User: The target is the PerC transcriptional activator from Lonepinella koalarum.
Target sequence: MTTKKPTSIEDKARYRHWSEIASDAEKQGDYRTAAEAWNSAMHCANLKNQEWCAGRREFCERMIKRPFRG
Starting antibody Fv, with heavy (HC) and light (LC) chains each numbered sequentially: VH: QVQLKESGPGLVAPSQSLSITCTVSGFPPPYNYVNWVRQPPEKGLEWLGMIHVYGRTYYNSALKSRLSITKDNSKSQVFLKMNSLQTDDTARYYCAMSDPVKGISYWGQGTLVTVSA VL: NIMMTQSPSSLAVSAGEKVTMSCKSSQSLYDDIVEQNLLAWYQQKPGQSPKLLIYWASNRDSGVPDRFTGSGSGTDFTLTINSVQTEDLAVYYCHQYYKLPTFGGGTKLEIK

In silico complex, binder last:
């Protein structure tokens, strides 16, 4: 159950920041950084965006577990 | 209190490379960039680039081919390298910390770099 | 890159007078997520590093006197100093942090 307080204007700025870092890291294939950044974005997010962040974090965590194939 | 201090060579010959170190002290927030900004004598501020605490870099597109920004988290240091210096690269070089709310809010004192034969 | 144009390039006023200066951006600085204009103003006194005055176009940073007022939105922004003090002698820069950061060319304020 999510206990996030109402989103402040400062939280919106931090959410924009972390979601951009996370999305960019995904594009670079850096799923460890992306998962950490999605987690940080989730702490700044409203309820809808928390669900989005959790889904993206889960995706990134699955990609981390995928072994490299030479 | 977050503090930033630049350390650079002072004088550089034309066509050589510039290396400047920014040492960060205090308790910076986990969501910051370190920015490099330069100011030629009697002229305005020019943003050069920035590096995120997670290591992503961004550069002024006009200067990108000559710039490299790196960091060493264990020493709380950020490095600027600029290649192929000319006399019009003479400037005070600042490192400055930014955050997503306020933008750039902490500035170092700057270090003067003179490019002269 | 977002181009930032400041005017005038310089002006001189007497202490106590009201000053306005303009900053115009080549594209809107309003962000739909933050719901703010990502525009800042800096003061740089002679021989000193720049100091943040205003962020989000109109929010004063801590310790900034009430005589400094930021206004405007989208592409047109104004910094106003209601009653200029002698210590306000500086160059004032606008700065956008909406995309890759850029600065305006500055407005130099002199006190007669």
């Amino acid at each position: 159950m999510t206990t996030k307080k109402p989103t402040s204007i400062e939280d919106k700025a931090r959410y924009r920041h972390w979601s951009e870092i996370a999305s960019d890291a995904e594009k670079q294939g850096d799923y460890r950084t992306a998962a950490e950044a999605w987690n940080s974005a989730m702490h700044c997010a409203n309820l809808k965006n928390q669900e989005w962040c959790a889904g993206r974090r889960e995706f990134c965590e699955r990609m981390i577990k995928r072994p490299f194939r030479g | 209190q977050v503090q930033l201090k630049e350390s650079g060579p002072g004088l550089v010959a034309p066509s050589q490379s510039l290396s400047i170190t920014c040492t960060v002290s205090g308790f910076p927030p986990p969501y910051n960039y370190v920015n490099w900004v330069r100011q030629p004598p009697e002229k305005g501020l020019e943003w050069l680039g920035m590096i995120h605490v997670y290591g992503r870099t961004y550069y002024n597109s006009a200067l990108k081919s000559r710039l490299s920004i790196t960091k060493d988290n264990s020493k709380s240091q950020v490095f600027l390298k600029m290649n192929s210096l000319q006399t019009d690269d003479t400037a005070r070089y600042y490192c400055a910390m930014s955050d997503p709310v306020k933008g750039i809010s902490y500035w170092g004192q700057g270090t003067l770099v003179t490019v002269s034969a | 890159n977002i181009m930032m144009t400041q005017s005038p390039s310089s002006l001189a006023v007497s202490a106590g007078e009201k000053v306005t200066m303009s900053c115009k951006s080549s594209q809107s600085l309003y962000d739909d997520i933050v719901e703010q204009n990502l525009l800042a103003w800096y003061q740089q006194k002679p021989g000193q590093s720049p100091k943040l005055l205003i962020y989000w176009a109109s929010n004063r940073d801590s310790g900034v006197p009430d005589r400094f007022t930021g206004s405007g939105s989208g592409t047109d922004f104004t910094l106003t100093i209601n009653s200029v003090q002698t210590e306000d002698l500086a160059v004032y820069y606008c700065h956008q942090y909406y995309k890759l950061p850029t600065f305006g060319g500055g407005t130099k304020l002199e006190i007669k």

Model: All structures and binding outcomes here are predictions, with no measured affinities behind them.

User: What happens with Y to R at HC position 31, D to Y at LC position 31 and I to F at LC position 33?

Model: This mutant is predicted to weaken binding. HC Y31 rests against target R14 and W18, whereas the arginine reaches target S40 and H43 in a shifted pose. LC F33 touches target K12 and R16, but LC Y31 cannot replace the aspartate's salt bridge to R16. HC H52 also loses its hydrogen bond to target H17. Any of the substitutions could be responsible.

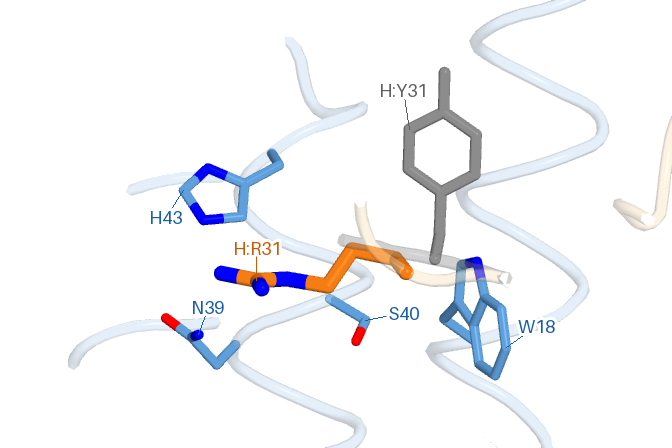
Y to R at HC position 31 near target W18, S40 and H43, with the old side chain gray (overlaid on the new pose), the new one orange and target residues blue. Here and below, any dashes link polar atoms that lie close in one sampled model; the discussion ignores those that don't recur across predictions.

User: What about Y to N at HC position 33 with Y to R at HC position 54?

Model: The modelled interface deteriorates sharply. Originally, HC Y33 lies against target H17, and HC Y54 against target W18, T33, E36 and A37. The mutant cannot be placed reliably, so lost aromatic packing is only a plausible explanation.

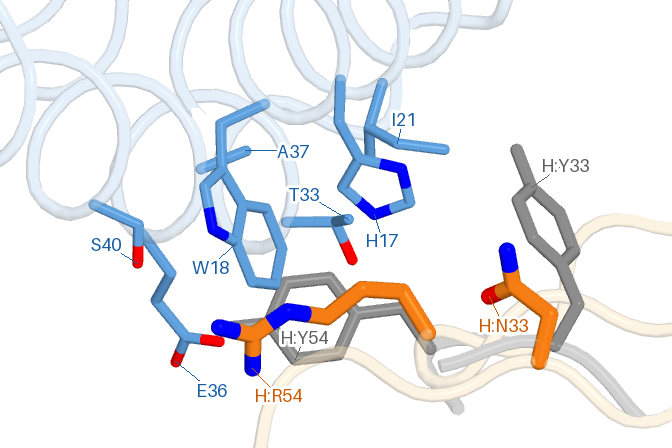
Y to N at HC position 33 and Y to R at 54, overlaid on the earlier pose near target H17, W18 and E36.

User: And N to Y at HC position 32?

Model: It is predicted to impair binding. Neither side chain touches the target consistently, so the effect may be indirect. HC Y31 and Y58 gain contacts, while HC Y54 loses target A37 and LC W56 loses target E10.

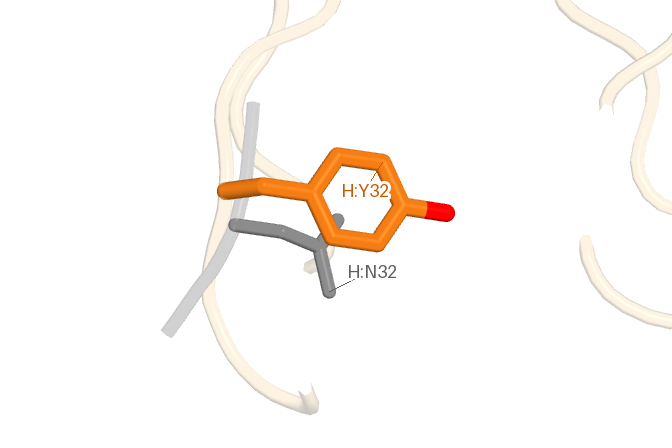
N to Y at HC position 32, with no target residue close enough to show.

User: How does V to L at LC position 34 fare?

Model: The mutant is expected to be a weaker binder. Valine touches target A13 and R16, but leucine keeps only A13. Target R16 also loses its packing with LC D31 and a backbone hydrogen bond with LC Y98, suggesting that the longer side chain disturbs a close fit.

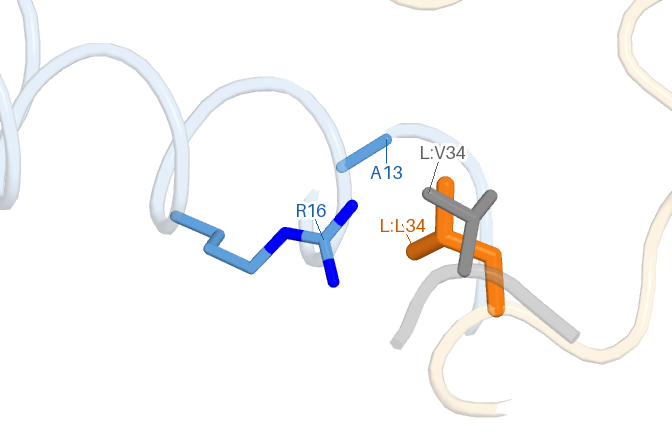
V to L at LC position 34 beside target A13 and R16, with the old binder overlaid on the new pose.

User: What about P to S at HC position 28 with Y to F at HC position 54?

Model: The modelled interface improves, and this mutant replaces the start as the running best. HC position 28 has no stable contact either way, and HC F54 meets the same target W18, T33, E36 and A37 as tyrosine. The contacts do not explain the gain, which could come from either substitution.

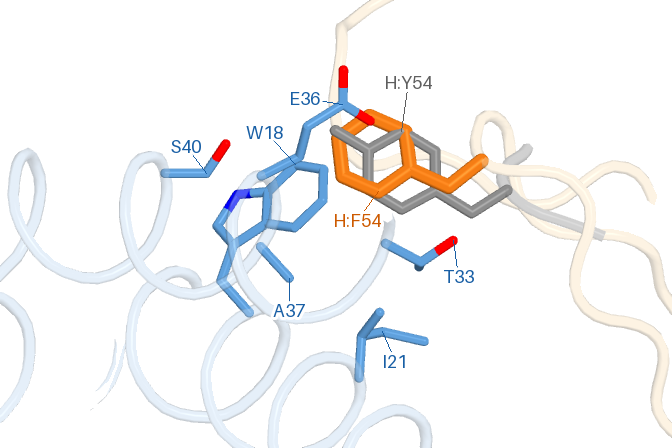
Y to F at HC position 54 among target W18, T33, E36 and A37.

User: What does V to L at LC position 34 do on this background?

Model: It is predicted to weaken binding greatly. No trustworthy pose emerges, though the result again suggests that the smaller valine fits better against target A13 and R16.

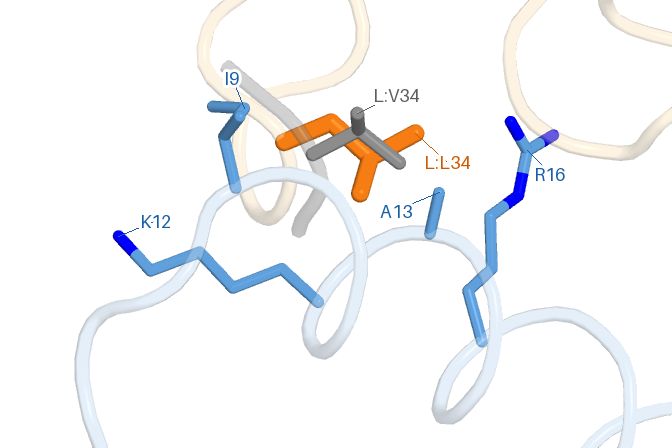
V to L at LC position 34 near target I9, K12, A13 and R16.

User: How about R to S at HC position 56, V to P at LC position 34 and Y to H at LC position 98?

Model: A much weaker binder is expected. In the running best, HC R56 forms salt bridges with target D24 and D30, which the short, neutral serine cannot make. Both substituted LC positions also lose target R16. New contacts elsewhere with target W18 and R14 apparently fail to compensate.

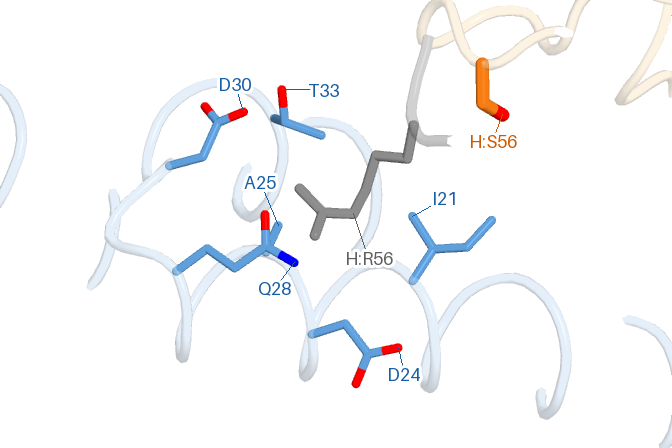
R to S at HC position 56 near target D24, A25 and D30.

User: And F to Y at HC position 54 with V to L at LC position 34?

Model: The pair is predicted to impair binding severely. HC Y54 gains hydrogen bonds to target S40 and the E36 backbone but leaves W18 and T33. LC L34 loses target R16, and HC R56 loses its salt bridge to target D24. Leucine alone already carries a large predicted cost, so tyrosine's share is unclear.

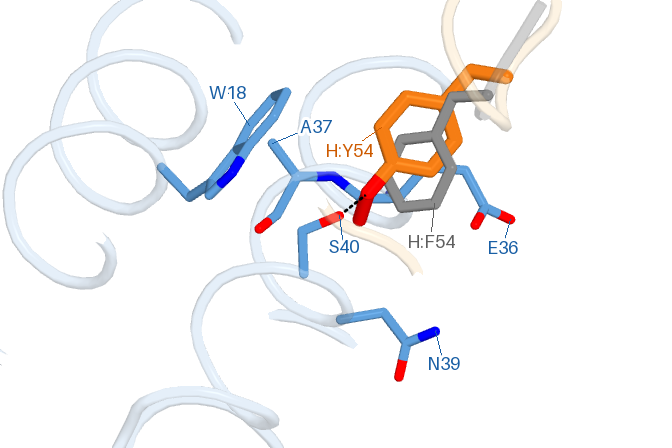
F to Y at HC position 54 near target W18, E36 and S40, with the old binder overlaid on the new pose.

User: In the HC, what about F to V at position 54, R to I at position 56 and Y to I at position 58?

Model: The modelled interface deteriorates markedly. HC V54 keeps target W18 and T33 but loses E36 and A37. HC I56 settles against target I21, A25 and T33, yet the arginine's salt bridges vanish, as does the hydrogen bond from HC Y58 to target D24. Nonpolar packing seems a poor exchange beside these acidic residues.

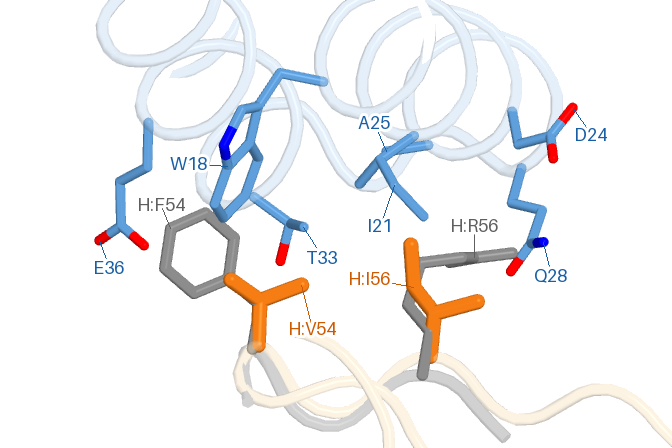
F to V at HC position 54 and R to I at 56, near target W18, I21, D24 and T33.

User: What follows from Y to Q at HC position 33, Y to W at HC position 58 and L to I at LC position 38?

Model: This mutant is expected to bind far more weakly. The original residues contact target H17, D24 and R16, respectively. The new pose is too uncertain to show which change matters.

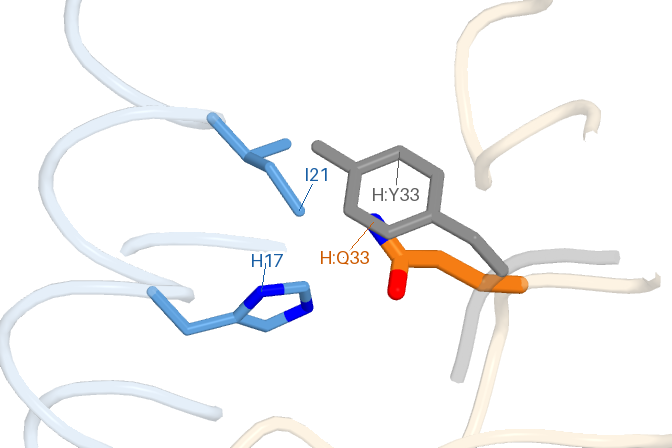
Y to Q at HC position 33 near target H17 and I21.

User: What about N to Y at HC position 32, F to Y at HC position 54 and Q to M at LC position 36?

Model: Together they are predicted to strengthen binding, and all three enter the running best. HC Y32 lies against target H17 and W18, where asparagine has no lasting contact. LC M36 packs against target I9, which glutamine only grazes. HC Y54 keeps just target W18, and HC Y58 loses its hydrogen bond to target D24. Added packing may outweigh those losses, but HC Y32 alone is unfavorable in the starting design, so any benefit from it seems to depend on context.

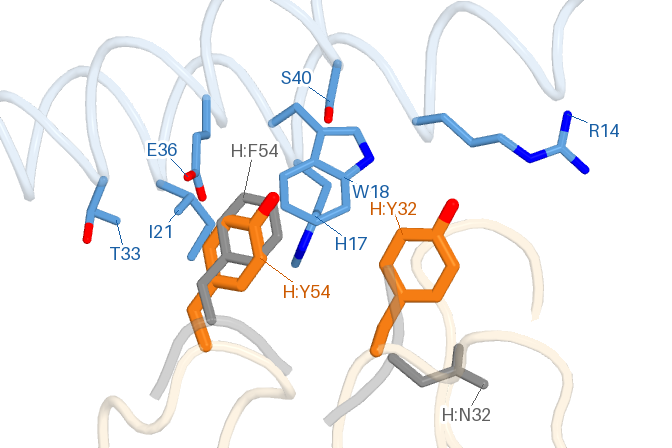
N to Y at HC position 32 and F to Y at 54, near target H17, W18 and T33.

User: And Y to H at both HC positions 32 and 33?

Model: The modelled interface deteriorates substantially. HC H33 stays against target H17 and adds a hydrogen bond, but HC H32 gives up target H17 and W18. HC H52 also loses its hydrogen bond to target H17 and its packing with W18. The smaller, more polar rings may cover this patch less well.

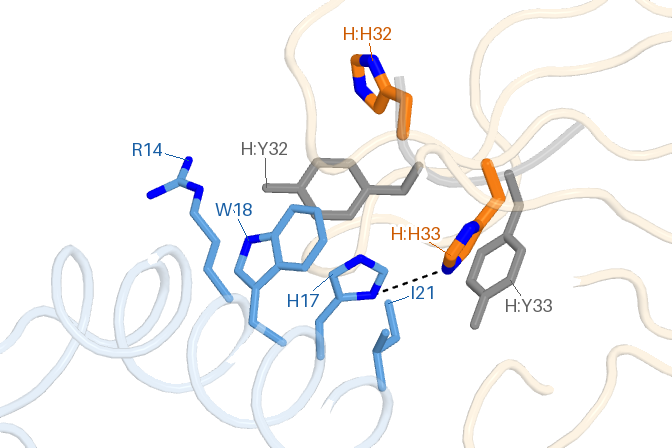
Y to H at HC positions 32 and 33, near target R14, H17 and W18.

User: In the HC, how about Y to K at position 32, Y to G at position 54 and R to Y at position 56?

Model: These are predicted to impair binding greatly. They remove two rings that touch target W18 and the charge paired with target D24. That may explain it, but there is no dependable pose to inspect.

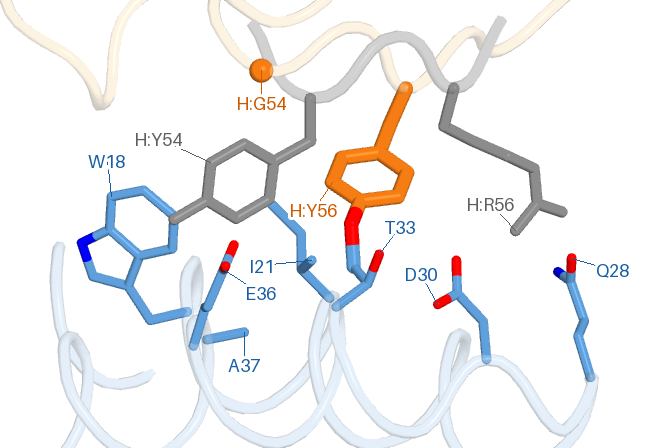
Y to G at HC position 54 and R to Y at 56, near target W18, Q28 and T33.

User: What does P to T at LC position 101 do?

Model: Predicted binding is essentially unchanged, and the running best keeps proline. Neither residue maintains contact with the target.

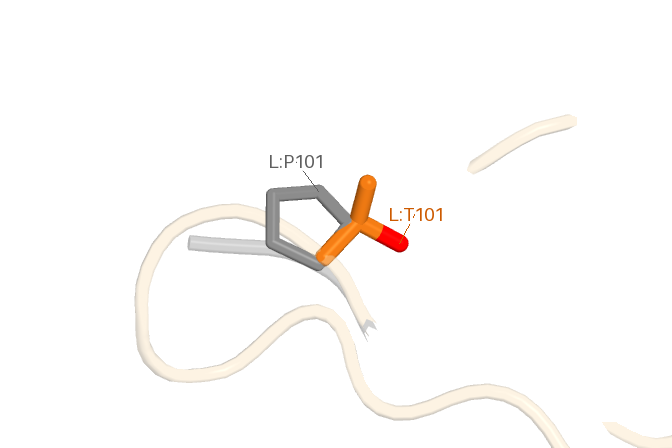
P to T at LC position 101, with no target residue close enough to show.

User: And Y to L at HC position 54?

Model: It is predicted to improve binding and joins the running best. Tyrosine here touches only target W18, while leucine also reaches T33 and E36. HC R56 gains packing with target A25, and LC Y98 with target R16. A compact hydrophobic side chain probably sits more easily on this helical surface.

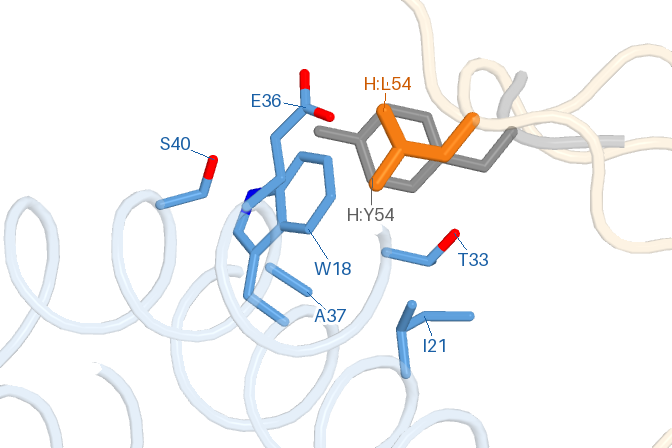
Y to L at HC position 54 among target W18, T33 and E36.

User: Which design is best overall, and what does this target want?

Model: The best carries P to S at HC position 28, N to Y at HC position 32, Y to L at HC position 54 and Q to M at LC position 36. Its interface is confidently modelled, and it is expected to be a much stronger binder than the start.
Final sequence: VH: QVQLKESGPGLVAPSQSLSITCTVSGFSPPYYYVNWVRQPPEKGLEWLGMIHVLGRTYYNSALKSRLSITKDNSKSQVFLKMNSLQTDDTARYYCAMSDPVKGISYWGQGTLVTVSA VL: NIMMTQSPSSLAVSAGEKVTMSCKSSQSLYDDIVEMNLLAWYQQKPGQSPKLLIYWASNRDSGVPDRFTGSGSGTDFTLTINSVQTEDLAVYYCHQYYKLPTFGGGTKLEIK

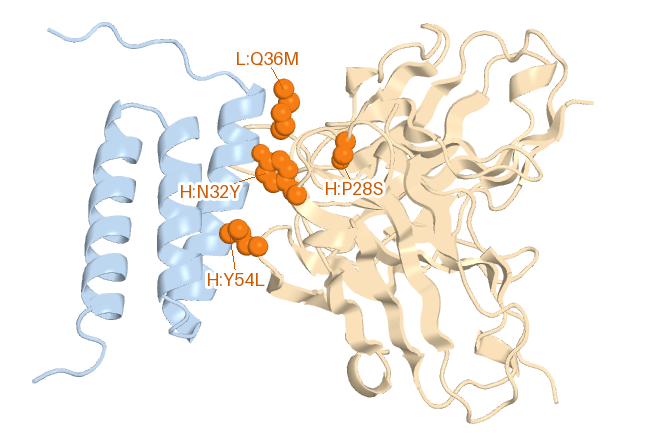
The final complex, with the target pale blue, the binder pale orange and side chains that differ from the start as orange spheres.

The predictions favor aromatic cover over target H17 and W18, from HC Y33, H52 and, in this background, Y32. At HC position 54 they favor a sizeable hydrophobic residue, with leucine beating tyrosine in a direct comparison. Target D24 appears best served by a positive charge at HC position 56 and a hydrogen-bond donor at 58. In the LC, they favor acidic D31 and compact V34 around target R16, supported by L38 and Y98, and possibly nonpolar M36 against target I9.

They disfavor leucine at LC position 34. Less certainly, since these substitutions come in groups, they also disfavor smaller polar residues at HC position 33 and removing the charge of HC R56 or LC D31.